A phenylalanine on a strand of the target, PTS lactose transporter subunit IIB from Youngiibacter, lies among the residues covered by the starting design, a 114-residue nanobody. Nearby, a helical stretch adds histidine, lysine, valine and tyrosine to the site. All structures and outcomes here are computed predictions rather than measurements, and real binding may differ.

Target sequence: MIRIVLLCGGGMSTSILMKRMQAEADKRGLEAEISAFGEGHLPKVIPYADVILLGPQIRFSFRRISEECTKCGIPSAMIPHSDYGLMDGKKVLALAERLMEEGKST

Starting nanobody: QVQLQESGGGLVQAGGSLRLSCAASGSISSGSIMGWYRQAPGKQREFVAISNGVVNIYAGSVKGRFTISRDNAKNTVYLQMNSLEPEDTAVYYCNVETDDGEYWGQGTQVTVSA

In silico complex, binder last:
């Protein structure tokens, strides 16, 4: 079970991307819990998440969020602008998987 | 616009249970974040539980004792509180976070006596 959390600038504007990621995971038989929260929920999601991905709307918060995630051993990254804009669930899911893989090797 | 109506608070002895309800008026998408917060006298409001309809996340102090649930057909979120302790005494607030903004209920008092 991989718990993937998407953070955005507020509201549920990333819900379409989250749904497309879940559909791709289901298609591949990958056990994943994919969810989206506003960045204000960061302290609540850190104890739950295996990987945290940030939408481009909160780019200026990335350094702060990344530092908090690193303290807790949680990999994090910005979602590429093009992948977010196209709502490319397959590519964003692949990003989460790569972060999980890199975290294990370090 | 979303309006929130809380119910189910009250006085209960330690070890007891209560179920809080929060009914939301208006249209709420299944992806909205609904949750419960609480504020004890002299303390800051603290997170208790949130749900995005797929995932439920709890504060460490209530995990295993409290359960958040949703009835999307009724636009209602619940908080089942078991094994209540005097430290759970607080005003409990319902919260809904949508694309349009954040909404709070007026709160319901929960008092746990020794």

Numbering runs sequentially along each chain and follows no antibody scheme. In the starting model, binder Ile33 in CDR1 and Ile50, Asn52 and Ile57 in CDR2 gather around target Phe37. The binder's framework residues Tyr37 and Phe47 rest against target Lys44, and Glu97 in CDR3 hydrogen-bonds to target His41. Each variant is built on and compared with the baseline, the best design so far, which begins as this nanobody.

Bottom line on Val55Phe + Ile57Tyr: much poorer predicted binding. In the baseline, binder Val55 lies against target Glu33, Ser35 and Tyr48, while binder Ile57 meets target Phe37, Lys44, Val45 and Tyr48. With aromatic rings at both CDR2 positions, no reliable complex emerges. Crowding is plausible, but neither mutation can be singled out.

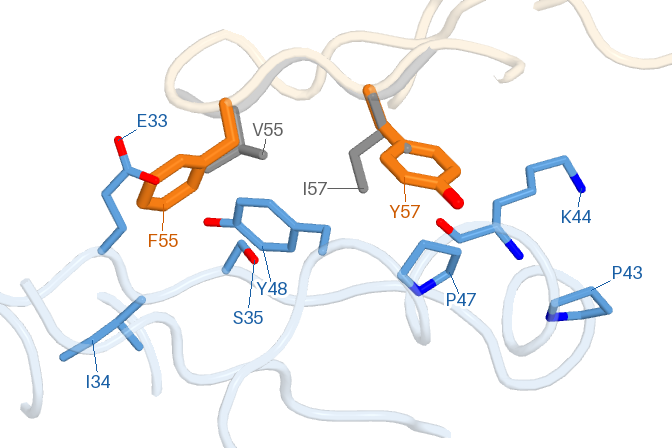
Val55Phe + Ile57Tyr laid onto the baseline pose, with old side chains gray, new ones orange and target residues, including Glu33, Ser35, Lys44 and Tyr48, blue. The close-ups each come from a single predicted structure, whose polar contacts are dashed; some don't hold up in repeat predictions, and the text doesn't count them.

The Val54Arg + Val55Ala variant shows better predicted binding. Val54 in CDR2 has no consistent partner, whereas the long, polar arginine hydrogen-bonds to target Gln22 and the backbone of target Ile34. Alanine at binder position 55 keeps target Tyr48 and exchanges Glu33 and Ser35 for Phe37. Binder Asn52 also gains a hydrogen bond to the backbone of target Ala36. Added reach and reduced bulk may both help, and the pair enters the baseline together.

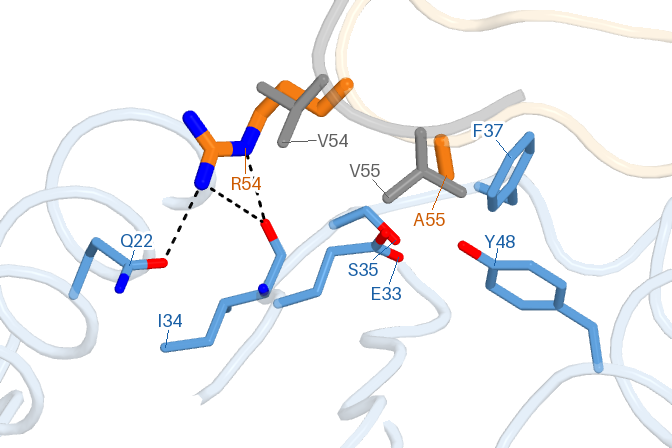
Val54Arg + Val55Ala with target Gln22, Glu33, Ile34, Ser35, Phe37 and Tyr48.

With Ile57Val in place, modelled binding is weaker than for the baseline. Valine still touches target Lys44 and Tyr48 but loses Phe37 and Val45. The extra carbon of isoleucine appears to let this CDR2 residue span the hydrophobic patch between strand and helix.

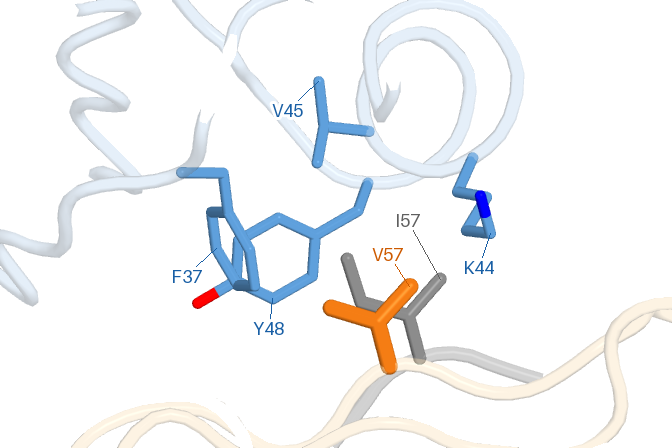
Ile57Val beside target Phe37, Lys44, Val45 and Tyr48.

Following Glu97Pro, the target is expected to be bound far worse than by the baseline. The CDR3 glutamate hydrogen-bonds to target His41, and the proline variant cannot be placed with confidence. Proline has no side-chain group to make that bond and also restricts the backbone, so either effect could contribute.

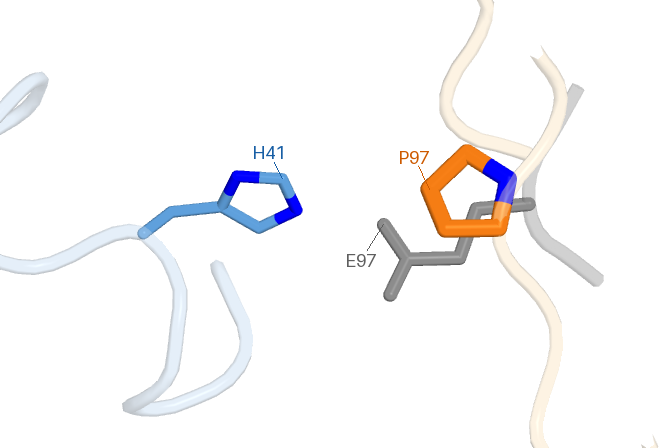
Glu97Pro overlaid on the baseline pose next to target His41.

As long as Asn52Glu is included, the binder is predicted to outbind the baseline. This CDR2 position stays against target Phe37 but gives up its hydrogen bond to the Ala36 backbone. Meanwhile, binder Arg54 releases the backbone of target Ile34, settles against target Gln22 and Glu33, and forms a salt bridge with target Asp26. The benefit may therefore be indirect, arising from a better-placed arginine. Glu52 is carried forward.

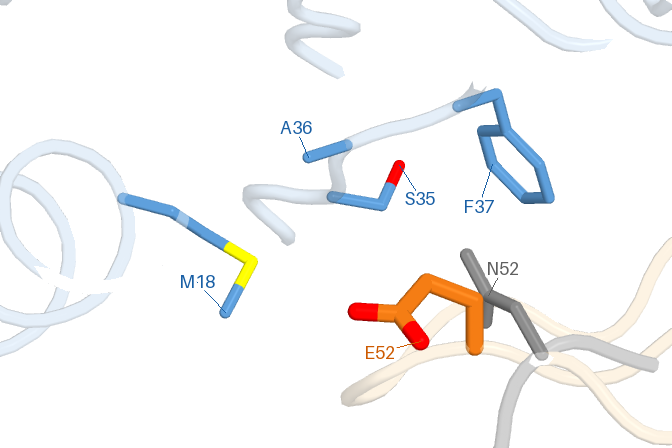
Asn52Glu with target Met18, Ser35, Ala36 and Phe37.

When introduced into this binder, Arg54Ala severely impairs predicted binding. Alanine has neither the length to lie along target Gln22 and Glu33 nor the charge to pair with Asp26, and no dependable binding mode is found. This single change suggests that the arginine now anchors CDR2.

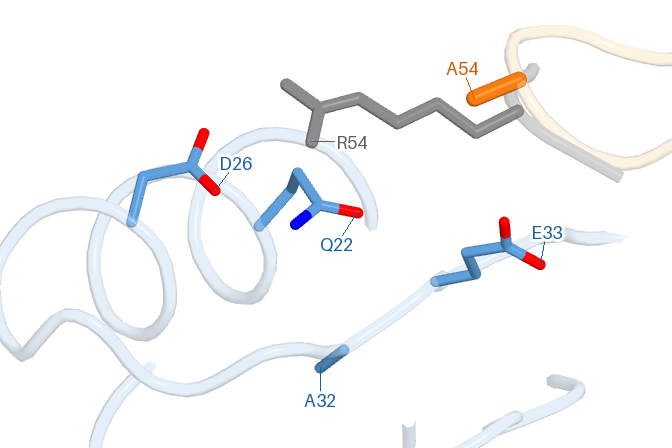
Arg54Ala laid onto the baseline pose near target Gln22, Asp26 and Glu33.

Bottom line on Arg54Leu: much poorer computed binding. Leucine offers more hydrocarbon than alanine for the surface at target Gln22 and Glu33, yet the binder's placement is again uncertain. Hydrophobic bulk apparently cannot replace a long side chain that carries positive charge to target Asp26.

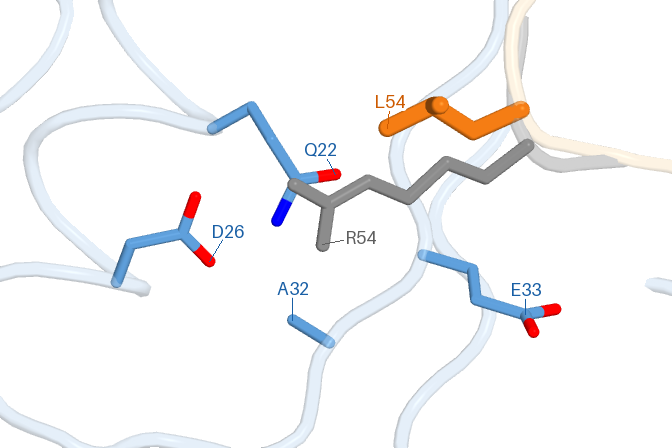
Arg54Leu on the baseline pose, with target Gln22, Asp26, Ala32 and Glu33.

The Arg54Ser + Ile57Leu variant shows far poorer predicted binding. Serine cannot make the salt bridge to target Asp26, and leucine moves the branch point of the side chain that fits against target Phe37, Val45 and Tyr48. No convincing complex results. Losing the arginine could be enough to explain this, so the effect of leucine alone remains unknown.

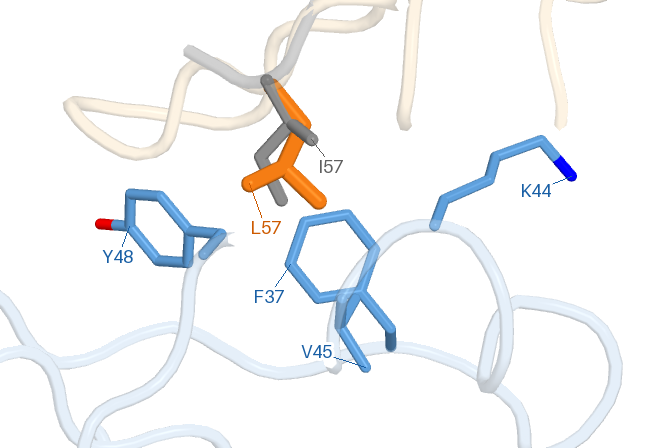
Ile57Leu overlaid on the baseline pose among target Phe37, Lys44, Val45 and Tyr48.

With Arg54Thr + Glu97Ser in place, modelled binding is much weaker than for the baseline. Short hydroxyl side chains replace both the CDR2 partner of target Asp26 and the CDR3 partner of target His41, leaving the orientation of the binder unresolved. They can form hydrogen bonds in principle but probably lack the reach here. Their separate costs cannot be told apart.

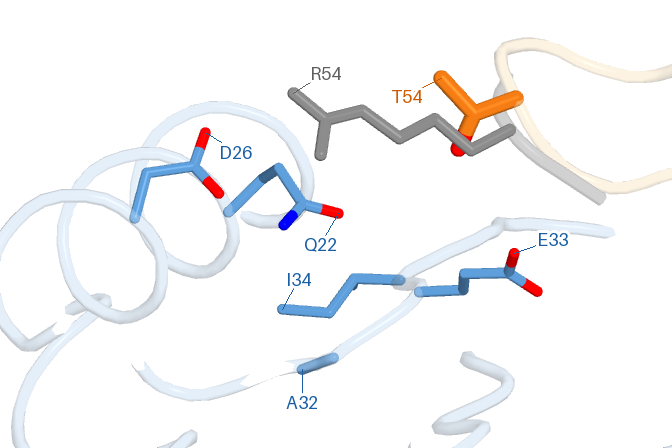
Arg54Thr set on the baseline pose beside target Gln22, Asp26, Glu33 and Ile34.

Following Ile57Lys, the target is expected to be bound far worse than by the baseline. Isoleucine sits among target Phe37, Val45 and Tyr48, and the lysine variant finds no reliable fit. Bringing a charged amine into this nonpolar patch is likely costly, and nearby target Lys44 may add repulsion.

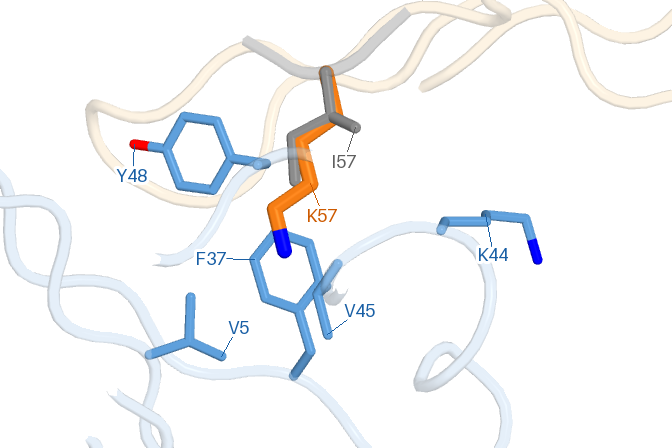
Ile57Lys on the baseline pose, with target Phe37, Lys44, Val45 and Tyr48.

As long as Ile50Val is included, the binder is predicted to underperform the baseline by a wide margin. Ile50 in CDR2 leans on target Phe37, and trimming one carbon leaves no trustworthy model of the complex. Valine may be too short to fill the space beside the ring.

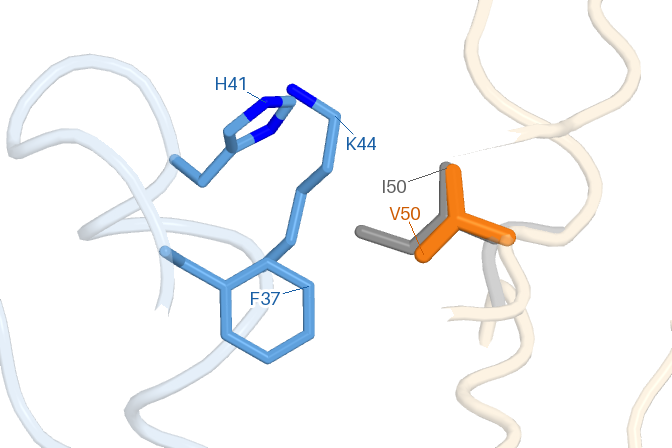
Ile50Val laid onto the baseline pose near target Phe37, His41 and Lys44.

When introduced into this binder, Ala55Leu greatly impairs computed binding. The alanine methyl already touches target Phe37 and Tyr48, and with leucine the binder has no well-defined position. Space seems limited at this point in CDR2, a reading consistent with valine being accommodated at the start and with the poor result of the pair containing Val55Phe.

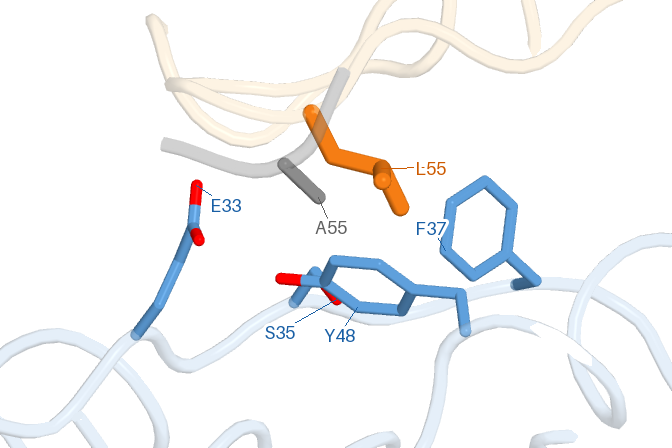
Ala55Leu with target Glu33, Ser35, Phe37 and Tyr48.

Bottom line on Glu97Lys: much poorer predicted binding. The baseline glutamate both rests against and hydrogen-bonds to target His41. After the charge reversal, the binder adopts a different pose, with Lys97 against target Ile16 and Met87. Together with the proline and serine variants, this suggests that an acceptor reaching the histidine helps orient the nanobody.

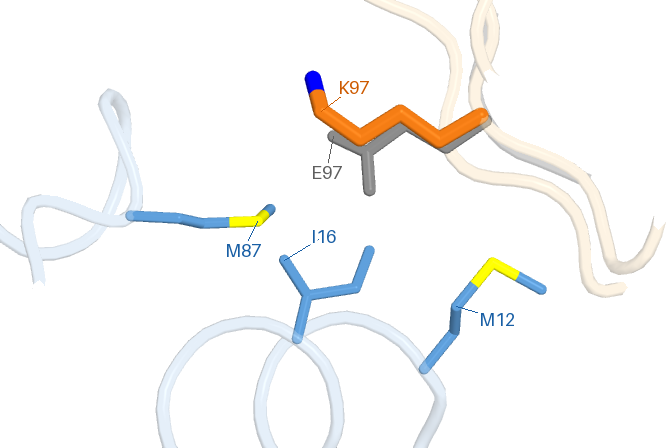
Glu97Lys, with the baseline binder laid onto the new pose, near target Met12, Ile16 and Met87.

The Gly31Arg + Glu52Pro variant shows far poorer modelled binding. In the baseline, Gly31 in CDR1 only grazes target Ser15, while Glu52 in CDR2 lies against target Phe37. The variant yields no credible arrangement. Replacing a flexible glycine or introducing a rigid proline could each distort a loop, and the pair does not show which matters.

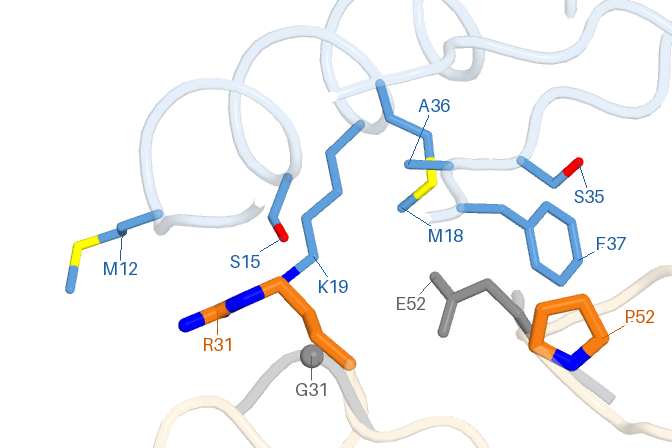
Gly31Arg + Glu52Pro on the baseline pose, with target Ser15, Met18, Lys19 and Phe37.

With Ile33Phe in place, predicted binding is much weaker than for the baseline. Ile33 is the CDR1 contact with target Phe37. Although two aromatic rings can pair favorably, no reliable complex forms here, perhaps because the larger, flat side chain does not fit the space that isoleucine occupies.

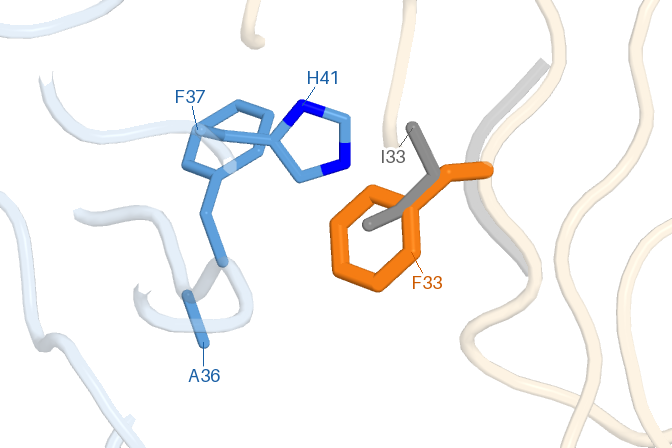
Ile33Phe overlaid on the baseline pose beside target Ala36, Phe37 and His41.

Following Ile57Trp, the target is expected to be bound far worse than by the baseline. The fit of isoleucine against target Phe37, Val45 and Tyr48 gives way to an uncertain placement. The indole is probably too large. Since smaller valine and charged lysine also lose ground, the patch seems to select for both size and nonpolar character.

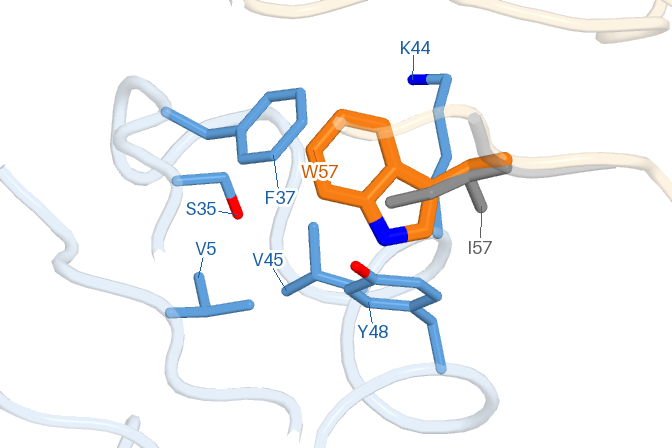
Ile57Trp on the baseline pose among target Ser35, Phe37, Lys44, Val45 and Tyr48.

As long as Ile50Leu is included, the binder is predicted to outbind the baseline. Leucine keeps the contact with target Phe37 and also reaches His41, which the baseline isoleucine does not. Elsewhere, binder Ser30 gains a hydrogen bond to target Lys19 and binder Glu52 meets target Ala36, while binder Ala55 loses touch with target Phe37. Moving the branch outward at the same volume may seat the interface better. Leu50 joins the baseline.

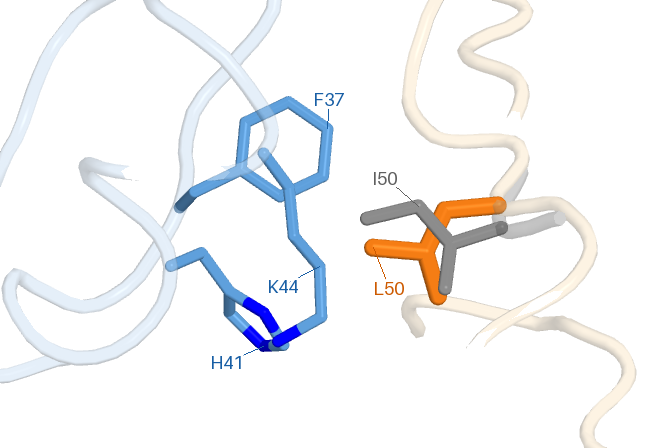
Ile50Leu with target Phe37, His41 and Lys44.

When introduced into this binder, Ile33Pro severely impairs predicted binding. Proline still contacts target Phe37, and binder Ala55 regains its contact with that ring, so the contacts do not explain the loss. Backbone strain in CDR1 is one possibility.

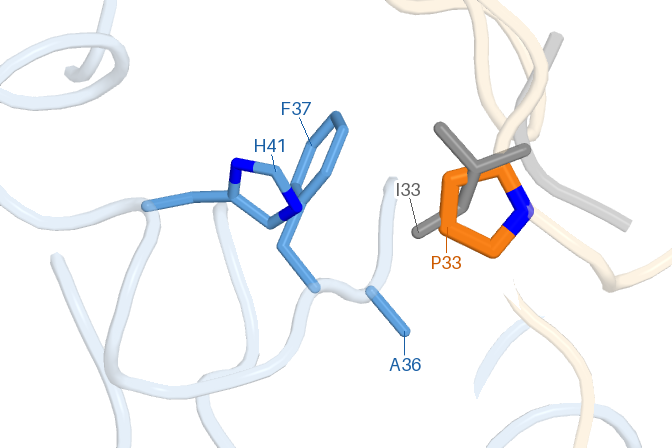
Ile33Pro beside target Ala36, Phe37 and His41.

The best design overall carries Ile50Leu + Asn52Glu + Val54Arg + Val55Ala, all in CDR2. It is predicted to bind far better than the starting nanobody, and its interface is modelled with confidence.

Final sequence: QVQLQESGGGLVQAGGSLRLSCAASGSISSGSIMGWYRQAPGKQREFVALSEGRANIYAGSVKGRFTISRDNAKNTVYLQMNSLEPEDTAVYYCNVETDDGEYWGQGTQVTVSA

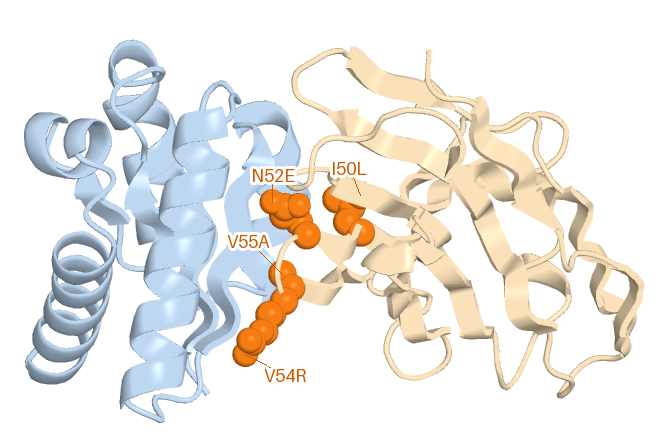
The whole final complex, with the target pale blue, the binder pale orange and the side chains that differ from the start as orange spheres.

The predictions favor a binder that surrounds target Phe37 with closely fitted aliphatic side chains: isoleucine at binder position 33, leucine at 50, which also reaches target His41, and isoleucine at 57, which extends to target Val45 and Tyr48. A small residue suits binder position 55, beside target Tyr48. Framework Tyr37 and Phe47 cover target Lys44, though no variant tests them.

Around this core, the models favor long charged side chains: binder Arg54 for the salt bridge to target Asp26, binder Glu97 for the hydrogen bond to target His41, and binder Glu52 along target Ser35, Ala36 and Phe37. Binder Ser30 and Asp99 add contacts with target Lys19 and Gly11, respectively, whose value is untested.

The changes to avoid in the binder, as far as these predictions go, are shortening positions 50 or 57, adding bulk at 33, 55 or 57, placing lysine at 57 or 97, trading Arg54 for a shorter neutral residue, and putting proline at 33 or 97.